Mutations in a nanobody designed against the MRG domain of EAF3

The target was the MRG domain of chromatin modification-related protein EAF3 from Cryptococcus neoformans var. neoformans serotype D.

Target sequence: KRPEVKIVIPDVLKLVLVDDWENVTKNNQLVALPRKPNVRELLEEYRQYASASKKQERSDRATALLSEIISGITLYFDKALGNNLLYRFERAQYVEQKRQNPEKPMSEIYGAEHLLRLFVNFGPFIAYTNIDTESLNILRDYINDIMQWMIKEQKRLFMKEYEETTTHYQNLSR

Starting nanobody, numbered sequentially along the chain: DVQLVESGGGLVQPGGSLRLSCAASGFTFSIYNMSWFRQAPGKEREFIGAIIGSNGITYYADSEKGRFTISRDNSKNTLYLQMNSLRPEDTAVYYCAAALNFGSSDPEDMDYWGQGTLVTVSS

Structure prediction before any mutation:
């Protein structure tokens, strides 16, 4: 077991996470699904942003590495969503999405709200991977950059007002 | 194999403070979300708050807003609850709990429970 890689959630995004928790667990509200943009779409937007900003080398290798990082985050999100990223109140919504869209990965349904939850525990989880230390540091740096970009695009990426749920839904979730 | 052991409970006067600890062993503490619950005599187990991830994002039940503070020390595998301005209605058995799932306030979502520590607030 290697030392935990620290991923520090910026204060602005911590406030988003607290509001998210309150909406779902206290106010019986949910994000509307499918989200626009969804996780796949927003990570592709980030990839384009990172390429254009010259924050990194513009070689074929640099482009391939960024693409590998984005693909890895997407794959991990798809694996983690159902098992680790949901509040109890959201589980009936998740089950219905899987029933209606059994072939769709979760990254094509969920958005920035749930991606941010992934980053909360990402450091401890990646400590158990077979990834080398240099690659791990690069991944951490990209996740930090993704979060800074998400702050810049906050109004567009995060749902301003969550949706009220019906009494029927609330009974299913009890 | 998995153990959560609460300590720090006891008798305290109204207006007083207590700090509870929860020592964890037998699992990877740093990847679990940690919660405090309490159960007063004759009542259902009640969510107090949670601390999510190693970066310490905290959520609190409305009833405890501003009086209680949750923290964790991953190097010591220990969860803490600082309780201030205690009132007789805070008298309860206090439990720590662990869940791998993202921040749940439902007792049924917890993977592991401690045995509890009694807090009595009485003059």
């Amino acid at each position: 077991k290697r030392p935990e890689v620290k991923i520090v959630i910026p204060d602005v995004l911590k406030l988003v996470l607290v509001d998210d928790w309150e909406n779902v667990t206290k106010n019986n509200q949910l994000v509307a699904l499918p989200r626009k943009p969804n996780v796949r779409e927003l990570l592709e937007e980030y990839r384009q942003y990172a390429s254009a900003s010259k924050k990194q080398e513009r070689s074929d290798r640099a482009t391939a590495l960024l693409s590998e990082i984005i693909s890895g985050i997407t794959l991990y999100f798809d694996k983690a969503l159902g098992n680790n990223l949901l509040y109890r109140f959201e589980r009936a919504q998740y089950v219905e999405q899987k029933r209606q869209n059994p072939e769709k990965p979760m990254s094509e349904i969920y958005g920035a709200e749930h991606l941010l939850r992934l980053f909360v525990n990402f450091g401890p989880f990646i400590a158990y991977t077979n990834i080398d230390t240099e690659s791990l540091n690069i991944l951490r740096d990209y996740i930090n950059d993704i979060m800074q970009w998400m702050i810049k695009e906050q109004k567009r990426l995060f749902m301003k007002e969550y949706e009220e749920t019906t009494t029927h839904y609330q009974n299913l979730s009890r | 194999d998995v153990q959560l052991v609460e300590s720090g409970g006891g008798l305290v006067q109204p207006g007083g403070s207590l700090r509870l600890s929860c020592a964890a062993s037998g699992f990877t503490f740093s990847i679990y979300n940690m919660s405090w619950f309490r159960q007063a005599p004759g009542k259902e187990r009640e969510f107090i708050g949670a601390i999510i991830g190693s970066n310490g994002i905290t959520y609190y039940a409305d009833s405890e807003k501003g009086r209680f503070t949750i923290s964790r020390d991953n190097s010591k595998n220990t969860l803490y609850l600082q309780m201030n301005s205690l009132r007789p209605e805070d008298t309860a058995v206090y439990y720590c709990a662990a869940a791998l799932n993202f921040g749940s306030s439902d007792p049924e979502d917890m993977d592991y429970w401690g045995q509890g520590t009694l807090v009595t607030v009485s003059s």

All structures and binding effects described here were predicted by computation rather than measured in the laboratory.

Engagement of the target by the S54L/N55G/N101Q variant was predicted to wane relative to the starting design, which remained the current lead. In the binder's CDR2, S54 had hydrogen bonded to target E4, and N55 to the backbone of target V120, while N101 in CDR3 made only glancing contact. Leucine and glycine lack the polar side chains for those bonds, a possible reason for the loss, but the variant could not be placed reliably on the target.

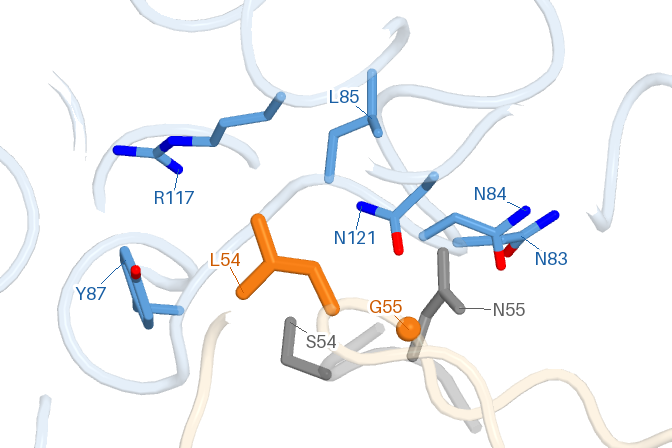
S54L and N55G near target N84, Y87 and R117, with the previous binder overlaid on the new pose, old side chains in gray, new ones in orange and target residues in blue. In every panel, a dashed line is a polar contact in that particular model; the text follows the consensus of the predictions, so the two can differ.

Variant S30W/L100R/F102G showed a computed loss in affinity and was dropped. Binder S30 had been peripheral, but L100 had rested against target F125, and F102 against target L85, Y87, R117 and V120. The new pose was uncertain, although adding a charge and deleting a ring plausibly weakened these largely hydrophobic contacts.

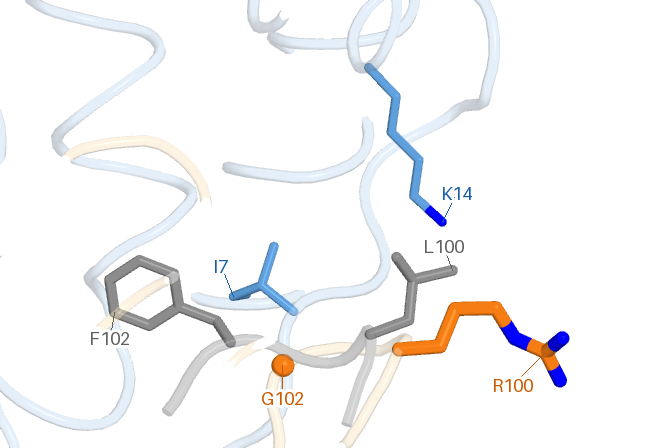
F102G and L100R with target I7 and K14, the previous binder overlaid on the new pose.

The G53H/G103F/E108D variant was predicted to bind about as tightly as the current lead and was not adopted. Binder H53 hydrogen bonded to the backbone of target V120 and touched P124. Binder F103 lay against target N84 through Y87 and R117, and D108 preserved the salt bridge to target R88. However, binder I52 and I57 lost their packing with target V120, and F102 lost its backbone bond to target N84, so gains and losses may have cancelled.

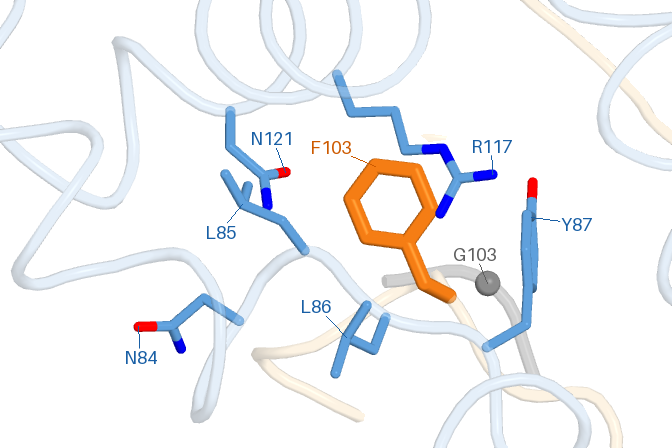
G103F with target N84, L85, L86, Y87 and R117.

For the T28E/G53I/E108I variant, modelled engagement weakened, and the current lead stood. Binder T28 had packed against and hydrogen bonded to target Y128, G53 had grazed target V120 and N121, and E108 had paired with target R88. Isoleucine cannot form that salt bridge, and its branching may suit position 53 less well than histidine did, but no dependable pose was available to test either idea.

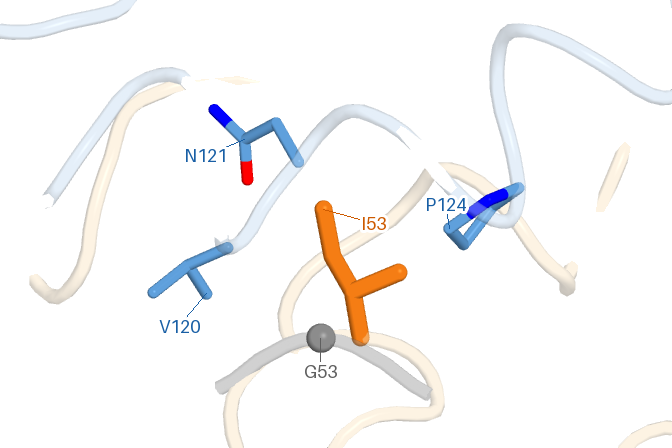
G53I with target V120, N121 and P124.

Variant Y59I/D106E/E108Y gave essentially no change in predicted affinity and was not kept. Binder Y59 had covered target V18 and W21, while D106 and E108 both formed salt bridges with target R88. The mutations left position 59 hydrophobic and position 106 acidic, which may have sufficed, although an unresolved binding mode made this weak evidence of tolerance.

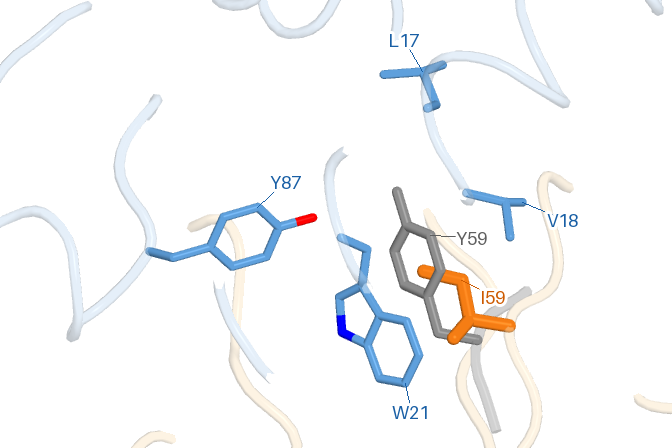
Y59I with target L17, V18, W21 and Y87.

The complex with the I57Y/L100F/F102Y variant was computed to be less tight than that of the current lead, which was retained. Binder I57 had contacted target I9, K14 and V120, L100 had met target F125, and F102 had occupied the patch around target L85 and Y87. Each mutation enlarged a side chain already in contact, so crowding was a reasonable inference, though the model gave no trustworthy arrangement.

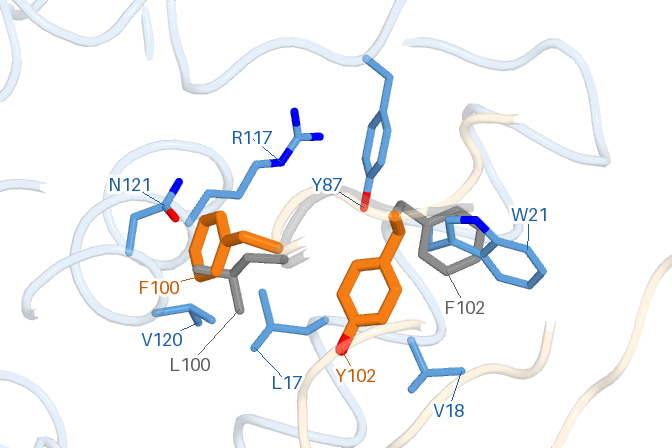
F102Y and L100F near target W21, Y87 and R117, the previous binder overlaid on the new pose.

Predicted engagement by the I52F/S54N variant persisted almost unchanged, and neither mutation was carried forward. Binder F52 packed against target V120 as isoleucine had. Binder N54 exchanged the bond to target E4 for one to the V5 backbone and a contact with K6. A few packing contacts appeared elsewhere, while binder E108 lost its salt bridge to target R88, suggesting a redistribution of contacts with little net benefit.

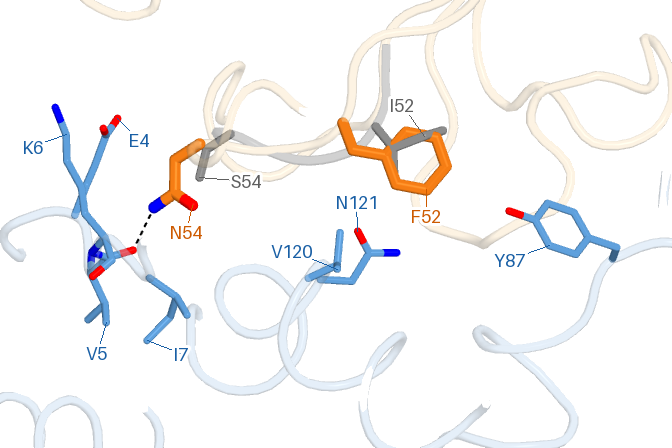
S54N and I52F with target E4, V5, K6 and V120.

Variant I31F/F102I produced a large gain in predicted affinity and became the current lead. In CDR1, I31 had touched target P124, whereas F31 spread over the helical surface at target G123, I126 and A127, where glycine and alanine leave room for a flat ring. In CDR3, I102 kept the backbone bond to target N84 and the packing with L85, Y87 and R117, and traded V120 for L86. Its neighbor N101 also gained a bond to the target N83 backbone and packing against N84. The smaller, branched side chain may have let CDR3 settle closer to this target loop, but the contributions of the two mutations could not be separated.

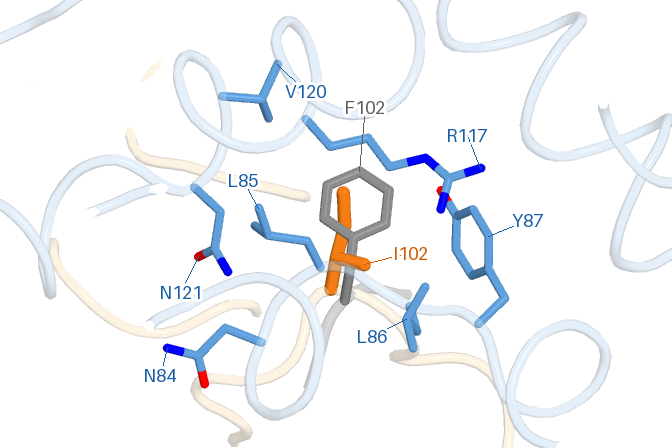
F102I with target N84, L85, L86, Y87, R117 and V120.

The A99G/S104V/S105G variant was expected to bind more tightly than the current lead and replaced it. None of the new CDR3 residues contacted the target consistently, and of the old ones only S105 had brushed target W21 and T25. Binder N55 recovered its bond to the target V120 backbone. Contacts at the mutated sites did not explain the gain, which may have reflected a change in loop conformation.

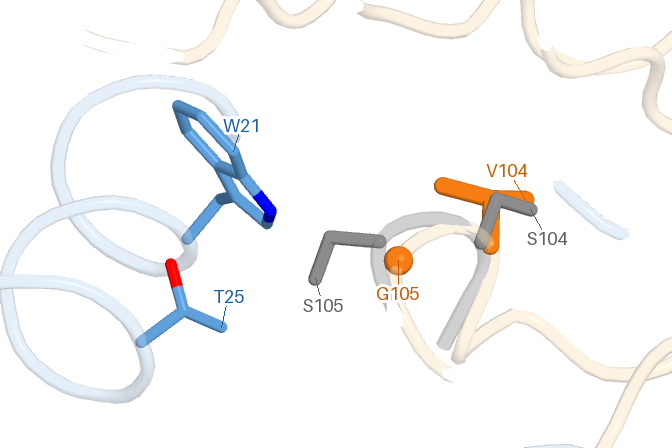
S105G and S104V with target W21 and T25.

Engagement by the I57Q/I102W/D106Y variant fell sharply in the prediction, and the mutations were discarded. Binder I57 had packed against target I9, K14 and V120, I102 had fitted along target N84 through Y87, and D106 had paired with target R88. No reliable pose emerged. Tryptophan may have been too bulky for position 102, though added polarity at 57 and the lost charge at 106 could also have contributed.

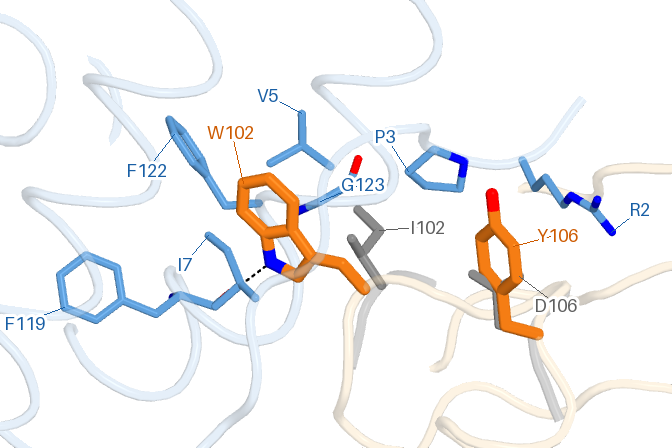
I102W and D106Y near target V5, I7, F119 and F122, the previous binder overlaid on the new pose.

Variant S30K/Y59L/N101Q yielded a slight gain in computed affinity and became the current lead. Binder K30, like serine, only skimmed target E4, and L59 retained the contacts with target V18 and W21, suggesting that an aromatic ring was unnecessary there. The longer Q101 stayed against target N84 but hydrogen bonded to R91 in place of the N83 backbone. Binder N55 switched its bond from the backbone of target V120 to that of I9, F31 exchanged target I126 for P124, and I57 lost target V120. No single exchange clearly accounted for the small advantage.

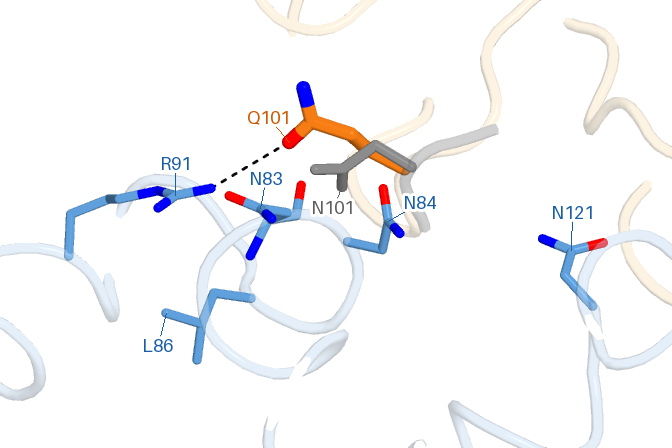
N101Q with target N83, N84 and R91.

The L59Y/I102F/G103T variant was predicted to bind far less tightly than the current lead and was set aside. Binder Y59 met the same target residues as leucine, and T103 packed against target L86 and Y87. Binder F102, however, lost the bond to target N84 and the contacts with L85 and L86, lying toward L17 and V120 instead. Binder N33 also lost its bond to target N121. Displacement of residue 102 from the target loop was a plausible cause, to which T103 may have contributed.

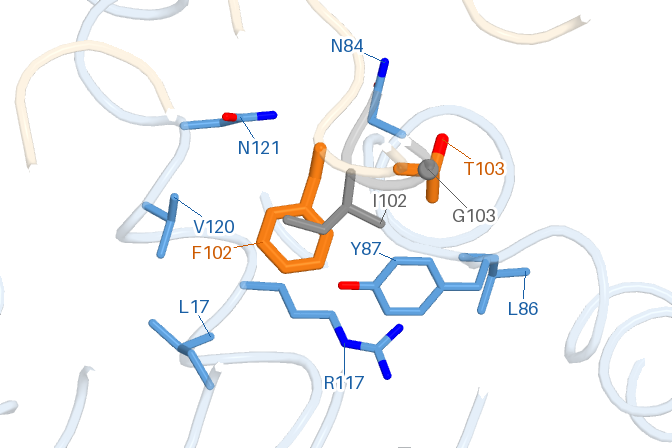
I102F and G103T with target L17, N84, L86, Y87 and V120.

With the F31T/G53I/E108Y variant, computed engagement waned greatly, leaving the current lead in place. Binder F31 had covered target G123, P124 and A127, a surface that threonine could hardly span, and E108 had formed a salt bridge with target R88. Since E108Y had appeared earlier in a neutral variant, suspicion fell more on the missing ring and on G53I, which again accompanied a loss. The new pose was too uncertain to confirm this.

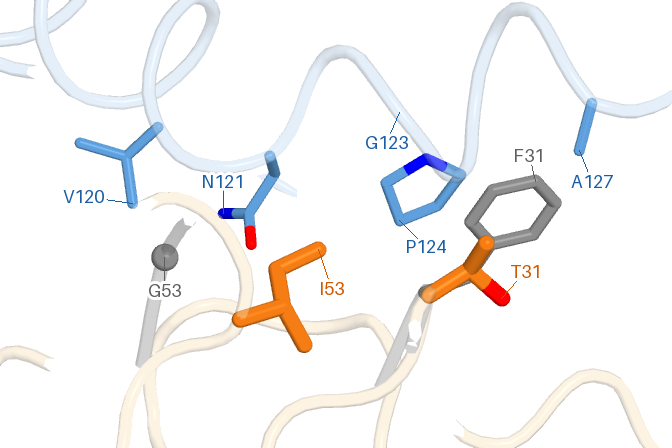
F31T and G53I with target V120, N121, G123, P124 and A127.

Variant F31V/N33S/I102F showed a large loss in predicted affinity and was not retained. The binder shifted on the target: V31 scarcely reached target P124, and the shorter S33 lacked the bond that asparagine had made to target N121. Binder F102 still contacted target L85, Y87 and R117, but lost L86 and the backbone bond to N84. New hydrogen bonds from CDR2 apparently could not compensate for weakening CDR1 and CDR3 together.

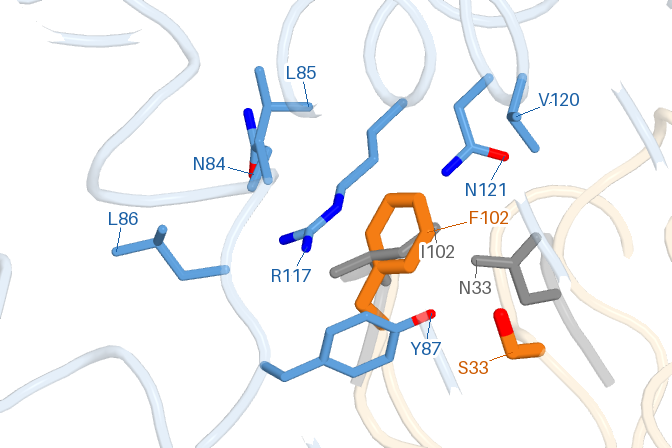
I102F and N33S with target N84, L86, Y87, R117 and N121.

The complex with the S54L/N55G/I102F variant was modelled as far weaker than that of the current lead, which was kept. Binder S54 and N55 had hydrogen bonded to the backbone of target I7 and I9. Both bonds disappeared, with L54 making only marginal contact and the G55 backbone bonding to target K14. Binder F102 kept its bond to target N84 this time but again lacked L86, and binder N33 lost target N121. Every return to phenylalanine thus shared these two losses and a steep predicted decline, which implicated I102F, although it was never tested alone.

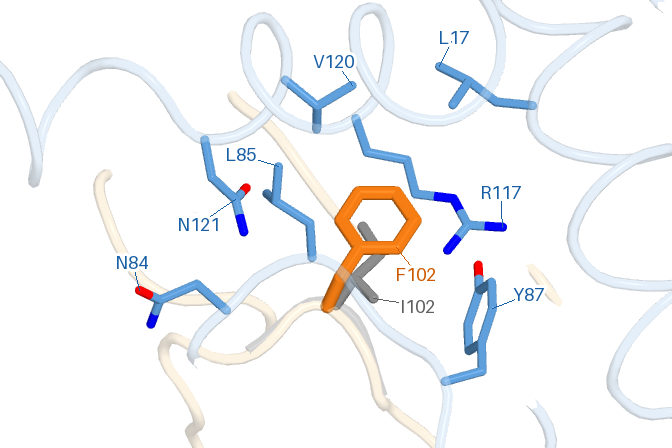
I102F with target N84, L85, Y87, R117 and V120.

The best design overall carried S30K, I31F, Y59L, A99G, N101Q, F102I, S104V and S105G. It was predicted to bind far better than the starting nanobody, with a confidently modelled interface.

Final sequence: DVQLVESGGGLVQPGGSLRLSCAASGFTFKFYNMSWFRQAPGKEREFIGAIIGSNGITLYADSEKGRFTISRDNSKNTLYLQMNSLRPEDTAVYYCAAGLQIGVGDPEDMDYWGQGTLVTVSS

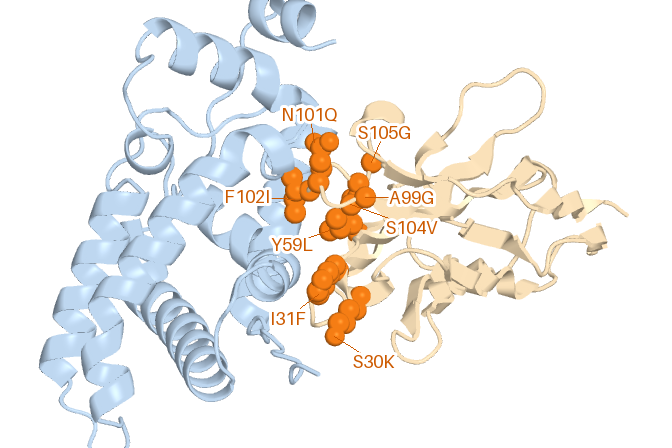
The whole final complex, with the target in pale blue, the binder in pale orange and side chains that differ from the start as orange spheres.

Taken together, the predictions favored two hydrophobic anchors of different shape. One was a compact, branched isoleucine at binder position 102, packed against target L85, L86, Y87 and R117 with its backbone bonded to N84. The other was an aromatic ring at binder position 31, lying over target G123, P124 and A127. Further packing came from binder F47 against target W21, leucine or tyrosine at 59 against target V18 and W21, and I52 against target V120.

Around these, the favored design kept polar side chains: binder N33 for target N121, S54 and N55 for the target backbone at I7 and I9, and an amide at 101 beside target N84. Acidic binder residues at 106, 108 and 109 surrounded target R88, although the salt bridge from 108 appeared dispensable, and binder D62 paired with target K26. The CDR3 combination of G99, V104 and G105 was also preferred despite making no steady contact. The predictions disfavored variants with an aromatic residue or glycine at 102, a small side chain at 31, isoleucine at 53, or no polar side chains at 54 and 55, with the caution that each preference was inferred from mutations made in combination.